# Fitting a helical minibinder to dephospho-CoA kinase

A binder at this site on dephospho-CoA kinase from Bacteroidota faced a mixed chemical problem. Arginines, lysine and glutamates lay among nonpolar patches and glycine-rich backbone, so covering a greasy surface could also mean crowding a charge.

Target sequence: MIVLGITGTLGAGKGTIVAYLKEQYHFKHYSVRAYLTAVIEARGLPVNRDSMVLVANELRAKYAPSFIVDELYEKAAKEGHPCIIESIRTPGEVESLRAKKSFRLLAVDAQAEIRYHRIVGRNSATDHVSYEEFIANEQREMNAVDPHKQNLSKCMEMADYHLDNSENLEHLYAQVETLIKKILP

The starting binder had 65 residues in three helices: MSERARELFEAFVRAAEDDDPFDAYDFFRDVLERSLSEEEAEELARLMDERFEESEREFAARYRR

Folding the sequences together gives this model.
């Protein structure tokens, strides 16, 4: 059984890779978001961002920083299919999953200008959200003391495989096919 | 709501659908607080909260199928 973790920059196309692996290779998908939503609903809390942050922080503090992904791994191991665990957000989660064997981490990235156009949805210059404004926000987060951004950068450095989604889907899928040949017998 | 605010909201929705809604939410919360008046930022933040909640309920329902 192979377990893939996925991390990457905003607008890089993590969802595209997940969809491809599910459709073409029947990978199972285990989601941190879905896990948290189930806990939130069981507690009778409103399903919103604040509840998800609260529950995630509580579980990680009570048990371990990697608790949620460890729970997803246990479910995946019980079912025994090739799978994806999403979203990997911290180095501690990567380290914990690596100790469980058969884990590989994928980092997905793309040129900032390409990610900008995907997010904004217009290729022409618009004065409402400029490319310069987008880059300033990303650079500020990288230079500020922002644990979430520092964690993302570190996780991407720890990745076993790096995928570049700066071109077309055929180019991305070719990289995925090369990866699959390495990890599936 | 101004044209700028509407375009920011639409960009948030696209990013949340194509990627991780948490990452999209955090990115656009920062952008709107720097780019809009206090009144517009509060209104847009409310719309983003509502859209995020709707998206997560839909995702969880599909995930459990």
């Amino acid at each position: 059984m192979i377990v893939l973790g996925i991390t990457g920059t905003l607008g890089a196309g993590k969802g595209t890779i997940v969809a491809y692996l599910k459709e073409q290779y029947h990978f199972k998908h285990y989601s941190v978001r879905a896990y948290l939503t189930a806990v939130i609903e069981a507690r009778g809390l409103p399903v919103n961002r604040d509840s998800m942050v609260l529950v995630a922080n509580e579980l990680r503090a009570k048990y371990a920083p990697s608790f949620i992904v460890d729970e997803l791994y246990e479910k995946a191991a019980k079912e025994g299919h090739p799978c994806i665990i999403e979203s990997i957000r911290t180095p501690g989660e990567v380290e914990s999953l690596r100790a469980k064997k058969s884990f590989r981490l994928l980092a997905v990235d793309a040129q900032a200008e390409i990610r900008y156009h995907r997010i904004v949805g217009r290729n022409s210059a618009t004065d409402h959200v400029s490319y310069e404004e987008f880059i300033a926000n990303e650079q500020r987060e990288m230079n500020a003391v922002d644990p979430h951004k520092q964690n993302l950068s570190k996780c991407m450095e720890m990745a076993d495989y790096h995928l570049d989604n700066s071109e077309n889907l055929e180019h991305l899928y070719a990289q995925v096919e090369t990866l699959i040949k390495k990890i599936l017998p | 709501m101004s044209e700028r605010a509407r375009e920011l909201f639409e960009a948030f929705v696209r990013a949340a659908e194509d990627d991780d809604p948490f990452d999209a939410y955090d990115f656009f919360r920062d952008v709107l607080e720097r780019s809009l008046s206090e009144e517009e930022a509060e209104e847009l933040a409310r719309l983003m909260d509502e859209r995020f909640e709707e998206s997560e309920r839909e995702f969880a329902a599909r995930y459990r199928r």

All structures and outcomes here were predicted by modelling, and none was checked in the laboratory. Each candidate was built from the best design so far, called the parent, and compared with it.

## The charged contacts and the helical faces

The first candidate carried E56R in binder helix 3, where the glutamate had formed a salt bridge with target R33 and rested against M52. It ranked worse than the parent, and the model could not place it confidently. Putting a positive charge beside R33 probably turned attraction into repulsion.

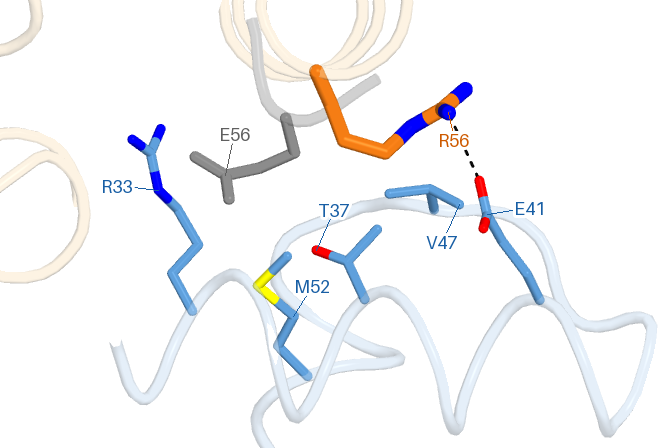
The E56R edit near target R33 and M52, with the old side chain in gray, the new one in orange and target residues in blue. Only one of the repeated predictions is pictured each time, with dashes for its possible hydrogen bonds; some don't hold up in repeat predictions, and the text doesn't count them.

In helix 1, E7Y replaced a glutamate that hydrogen-bonded to target T126 and lay against H128. Predicted affinity stayed about the same, and the parent was kept. The tyrosine still touched H128 and bonded to the target's V120 backbone, while binder R14 lost its bond to that backbone. One polar contact may simply have been traded for another.

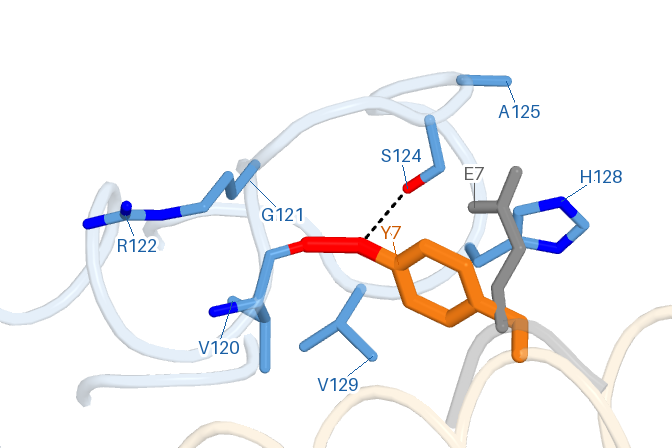
The E7Y edit beside target V120, H128 and V129.

D23E, F27N and Y63E came together. Binder D23 had paired with target R89, F27 had nestled among L10, F134, N137 and E138, and Y63 had covered H29, Y30, S31 and A34 while bonding to the backbone there. The result was a predicted loss, with no reliable binding arrangement. Removing two well-packed rings was a plausible cause, although no single edit could be blamed.

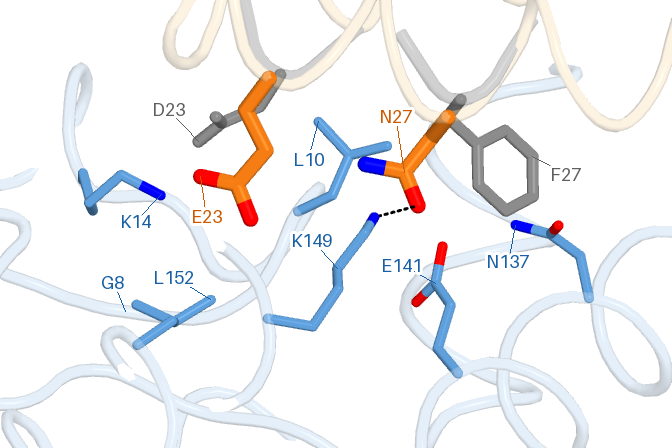
The F27N and D23E edits among target L10, K14, N137 and E141.

A11M lengthened a helix 1 side chain that had touched only target I119. This edit was predicted to strengthen binding, and the candidate became the parent. Methionine reached V120 and V129 as well as I119. Its flexible, nonpolar chain apparently covered a hydrophobic patch that alanine was too short to span.

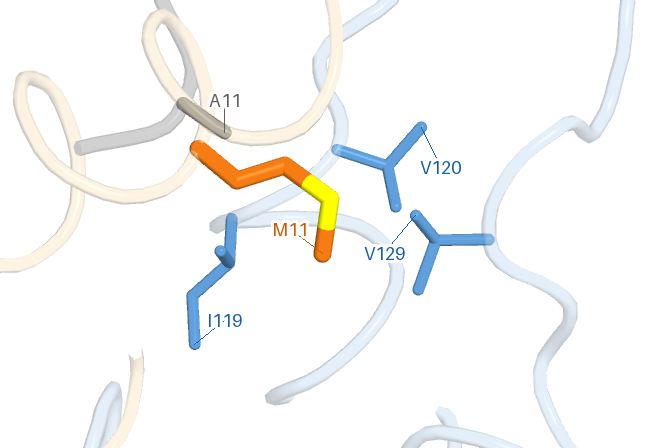
The A11M edit against target I119, V120 and V129.

## The binder's first loop and the arginine-lined surface

D20W changed the loop between helices 1 and 2, where the aspartate had hydrogen-bonded to target S87. The candidate ranked level with the parent and was not adopted. Tryptophan settled against target V32, R33, L36 and M52, but the S87 bond disappeared, as did the contacts of binder P21 with target R33 and binder F28 with target I119. The gains and losses may have cancelled.

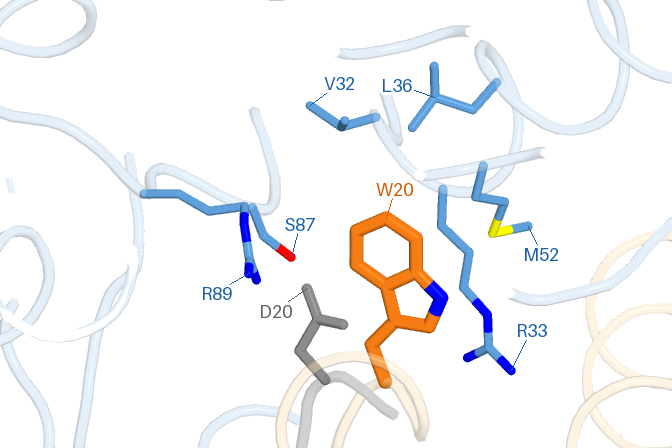
The D20W edit with target V32, R33, L36, M52 and S87.

Another candidate combined R4Q, Y25W and E53V. Binder R4 had formed a salt bridge with target E133 and both touched H128 and bonded to its backbone; Y25 had leaned on target R49, and E53 on N48. It scored below the parent. Glutamine still bonded to H128 but lacked the salt bridge, tryptophan stayed on R49, and valine met V47 instead of N48. Binder Y63 also lost part of its hold on the target's strand. The missing charge pair could have contributed, but the edits were not separable.

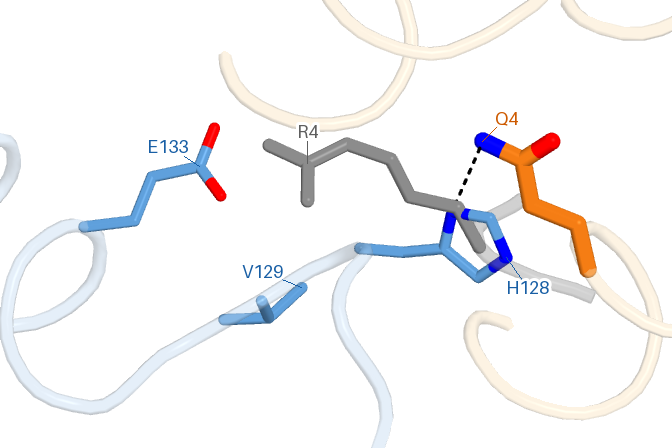
The R4Q edit near target H128, V129 and E133.

Y25N, made alone, changed the helix 2 tyrosine lying against target R49. Predicted affinity decreased, even though asparagine kept touching R49 and added a hydrogen bond to it. Perhaps a small amide replaced the broad face of a ring poorly. Binder R29 also came close to the like-charged R49, as it had in the candidate containing Y25W.

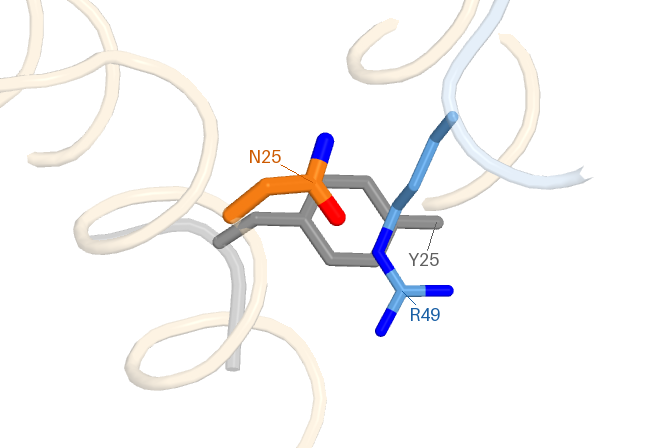
The Y25N edit next to target R49.

## Helices 1 and 2 along the target's I119–E141 stretch

V31L altered a helix 2 residue that rested on target N137. It brought a predicted gain and was carried forward with A11M. Leucine touched the same residue, but the binder's F27 backbone now bonded to N137, and binder E7 gained contact with target V129. The larger side chain may have seated both helices better; leucine also generally suits a helix better than valine does.

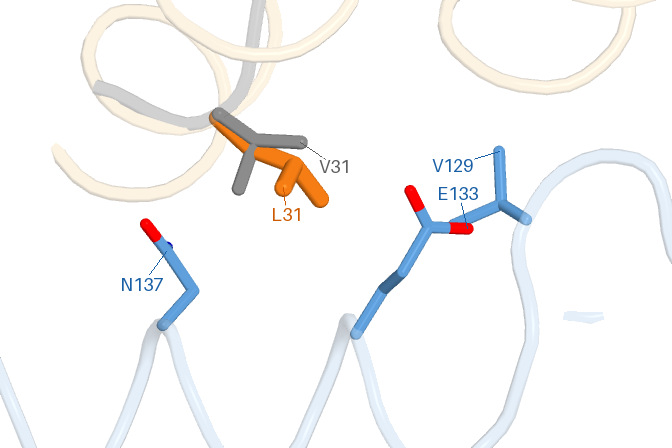
The V31L edit with target V129, E133 and N137.

Nearby, F28M replaced the ring that had pressed against target I119. The candidate ranked worse. Methionine made no lasting contact with the target, and binder E7 let go of V129. A rigid ring probably supported this region better than a flexible chain.

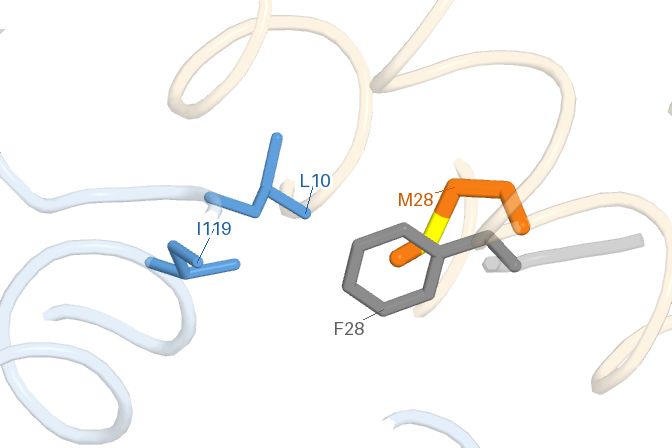
The F28M edit near target L10 and I119.

R4E reversed the charge of the binder arginine that engaged target E133 and H128. It was predicted to weaken binding. Glutamate still lay against H128, but both the salt bridge and the backbone hydrogen bond were gone. Together with the candidate containing R4Q, this suggested that a positive side chain belonged opposite E133.

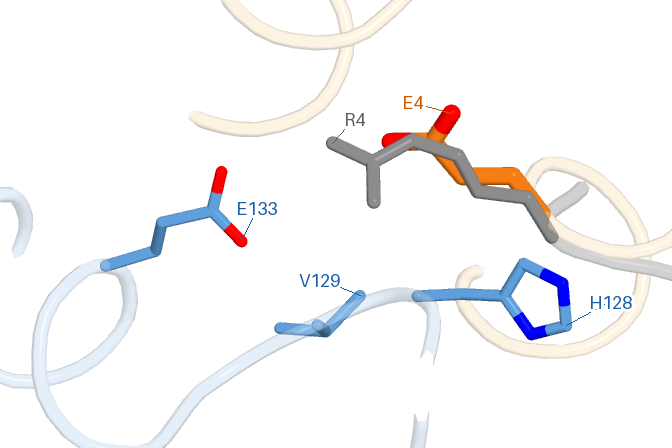
The R4E edit facing target H128 and E133.

## Helix 3 and the neighbouring helix 2 contacts

E56D shortened the binder acid that paired with target R33 and touched M52. Predicted affinity fell. Aspartate preserved both interactions, although binder F59 slipped off target S31 and binder E7 off V129. The contacts at position 56 did not explain the loss; glutamate's longer reach or greater preference for helices might have mattered.

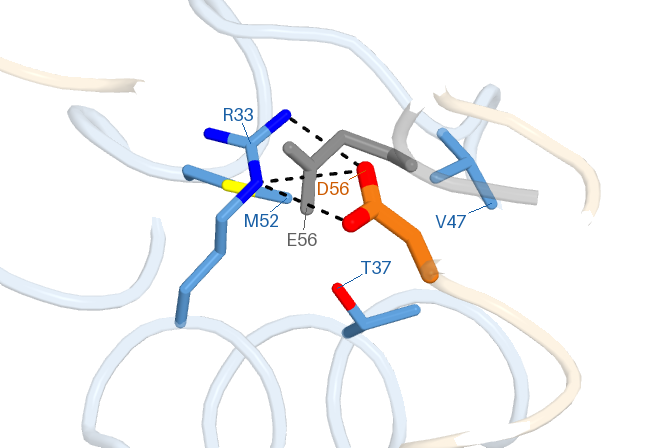
The E56D edit beside target R33 and M52.

F22Q, E53S and R64K were then combined. Binder F22 had sat against target R33 and M52, E53 had touched N48, and R64 had paired with E41. There was no clear predicted change, so the parent remained. Glutamine lay against target R89 instead, serine stayed by N48, and lysine maintained the salt bridge. These positions seemed tolerant, though opposing effects could have been hidden.

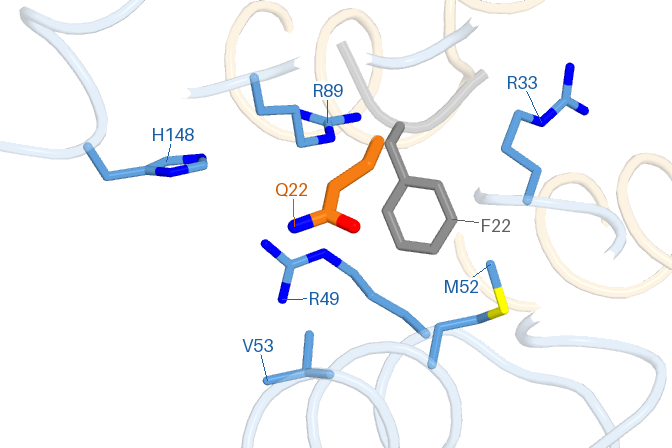
The F22Q edit among target R33, R49, M52 and R89.

D30S, S55H and A60M also arrived as a group. Binder D30 had been close to the like-charged target E141, S55 had only grazed R33, and A60 had touched T37. This candidate scored above the parent and replaced it, with all three edits retained. Serine hydrogen-bonded to target N137 and E141, methionine covered A34 as well as T37, and histidine remained at the fringe of R33. Relief of repulsion and wider packing were both plausible reasons, but neither was tested alone.

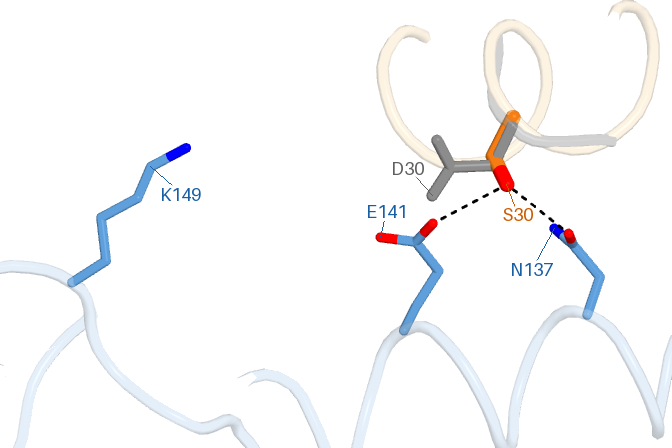
The D30S edit with target N137 and E141.

F59W enlarged the helix 3 ring lying on target H29, S31 and R33. Predicted binding was essentially unchanged, and the edit was dropped. Tryptophan touched A34 in place of H29, while binder Y63 lost its bond to the target's S31 backbone. The extra bulk seemed to rearrange the packing without improving it.

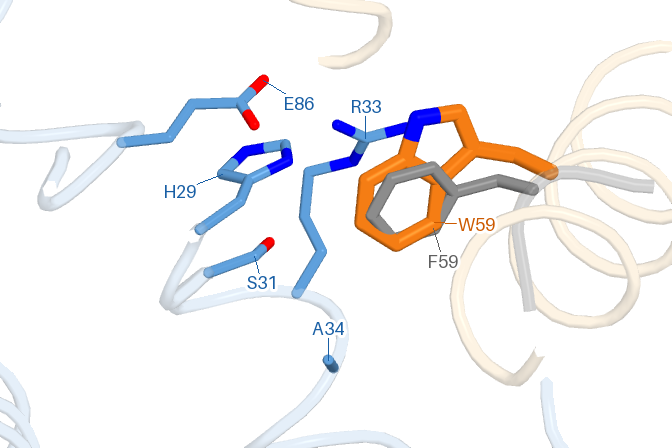
The F59W edit over target H29, S31, R33 and A34.

## Helix 1 and the target's loops

E7A trimmed a binder glutamate that, in this parent, paired with target R122, sat near the like-charged D127 and touched H128 and V129. It ranked about the same, leaving the parent in place. Alanine only brushed target A125, H128 and V129. Attraction and repulsion may have been removed together, and the similar result for E7Y suggested that this position contributed little overall.

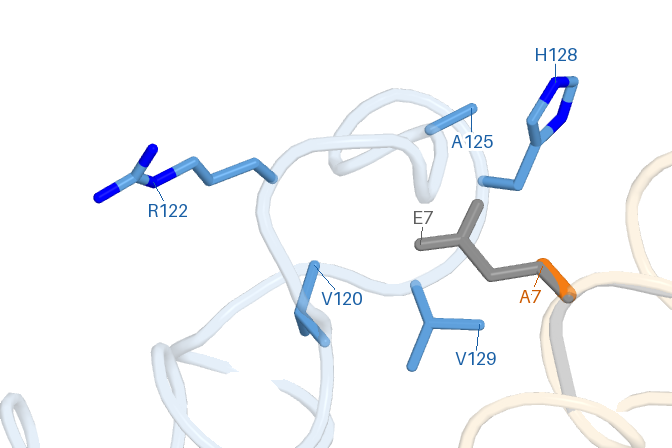
The E7A edit near target R122, A125, H128 and V129.

D18E lengthened the acid at the end of binder helix 1. Aspartate had fitted against target G13 and G15, bonded backbone to backbone with G15, and hydrogen-bonded to T16 and its backbone. The edit gave a predicted loss. Glutamate hardly met this stretch, and new bonds from binder D19 to the target's G13 and K14 backbone did not compensate. The extra carbon probably pushed the carboxylate out of a closely spaced set of hydrogen bond donors.

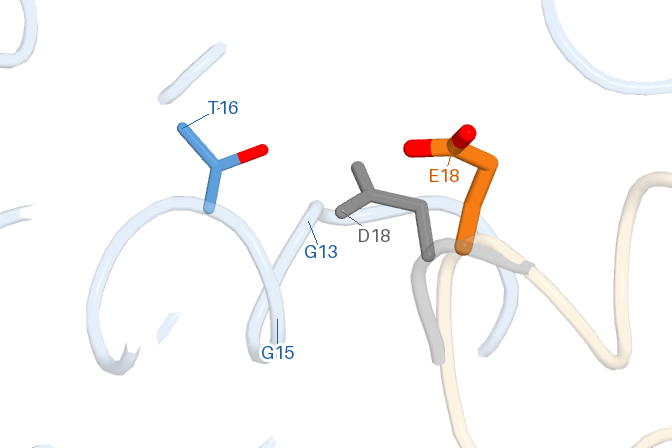
The D18E edit at target G13, G15 and T16.

## The whole interface

The best design carried A11M, D30S, V31L, S55H and A60M. It ranked far better than the start, and its interface was predicted with confidence.

Final sequence: MSERARELFEMFVRAAEDDDPFDAYDFFRSLLERSLSEEEAEELARLMDERFEEHEREFMARYRR

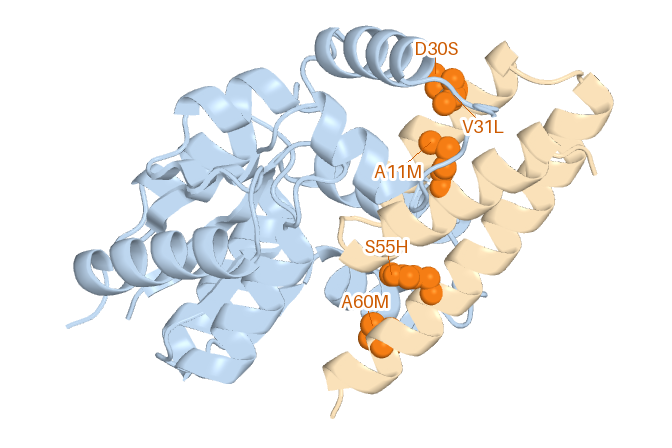
The final complex, with the target in pale blue, the binder in pale orange and side chains that differ from the start as orange spheres.

The predictions favored nonpolar reach at binder position 11, where methionine spanned target I119, V120 and V129, and leucine at 31 against N137. They favored keeping the binder's rings at Y25, beside target R49, and F28, beside I119. Binder F27 and Y63 were broadly packed and also looked worth keeping, though they were only changed together. Serine at 30 and methionine at 60 were supported as part of a group.

Among charged residues, the predictions favored arginine at binder position 4 opposite target E133, glutamate at 56 opposite R33, and the short aspartate at 18 against the G13–T16 backbone. Binder positions 7, 20 and 59 allowed more freedom. The changes to avoid were reversing a paired charge, altering the length of a well-fitted acid, and giving up the rings at 25 or 28, even in exchange for a new hydrogen bond.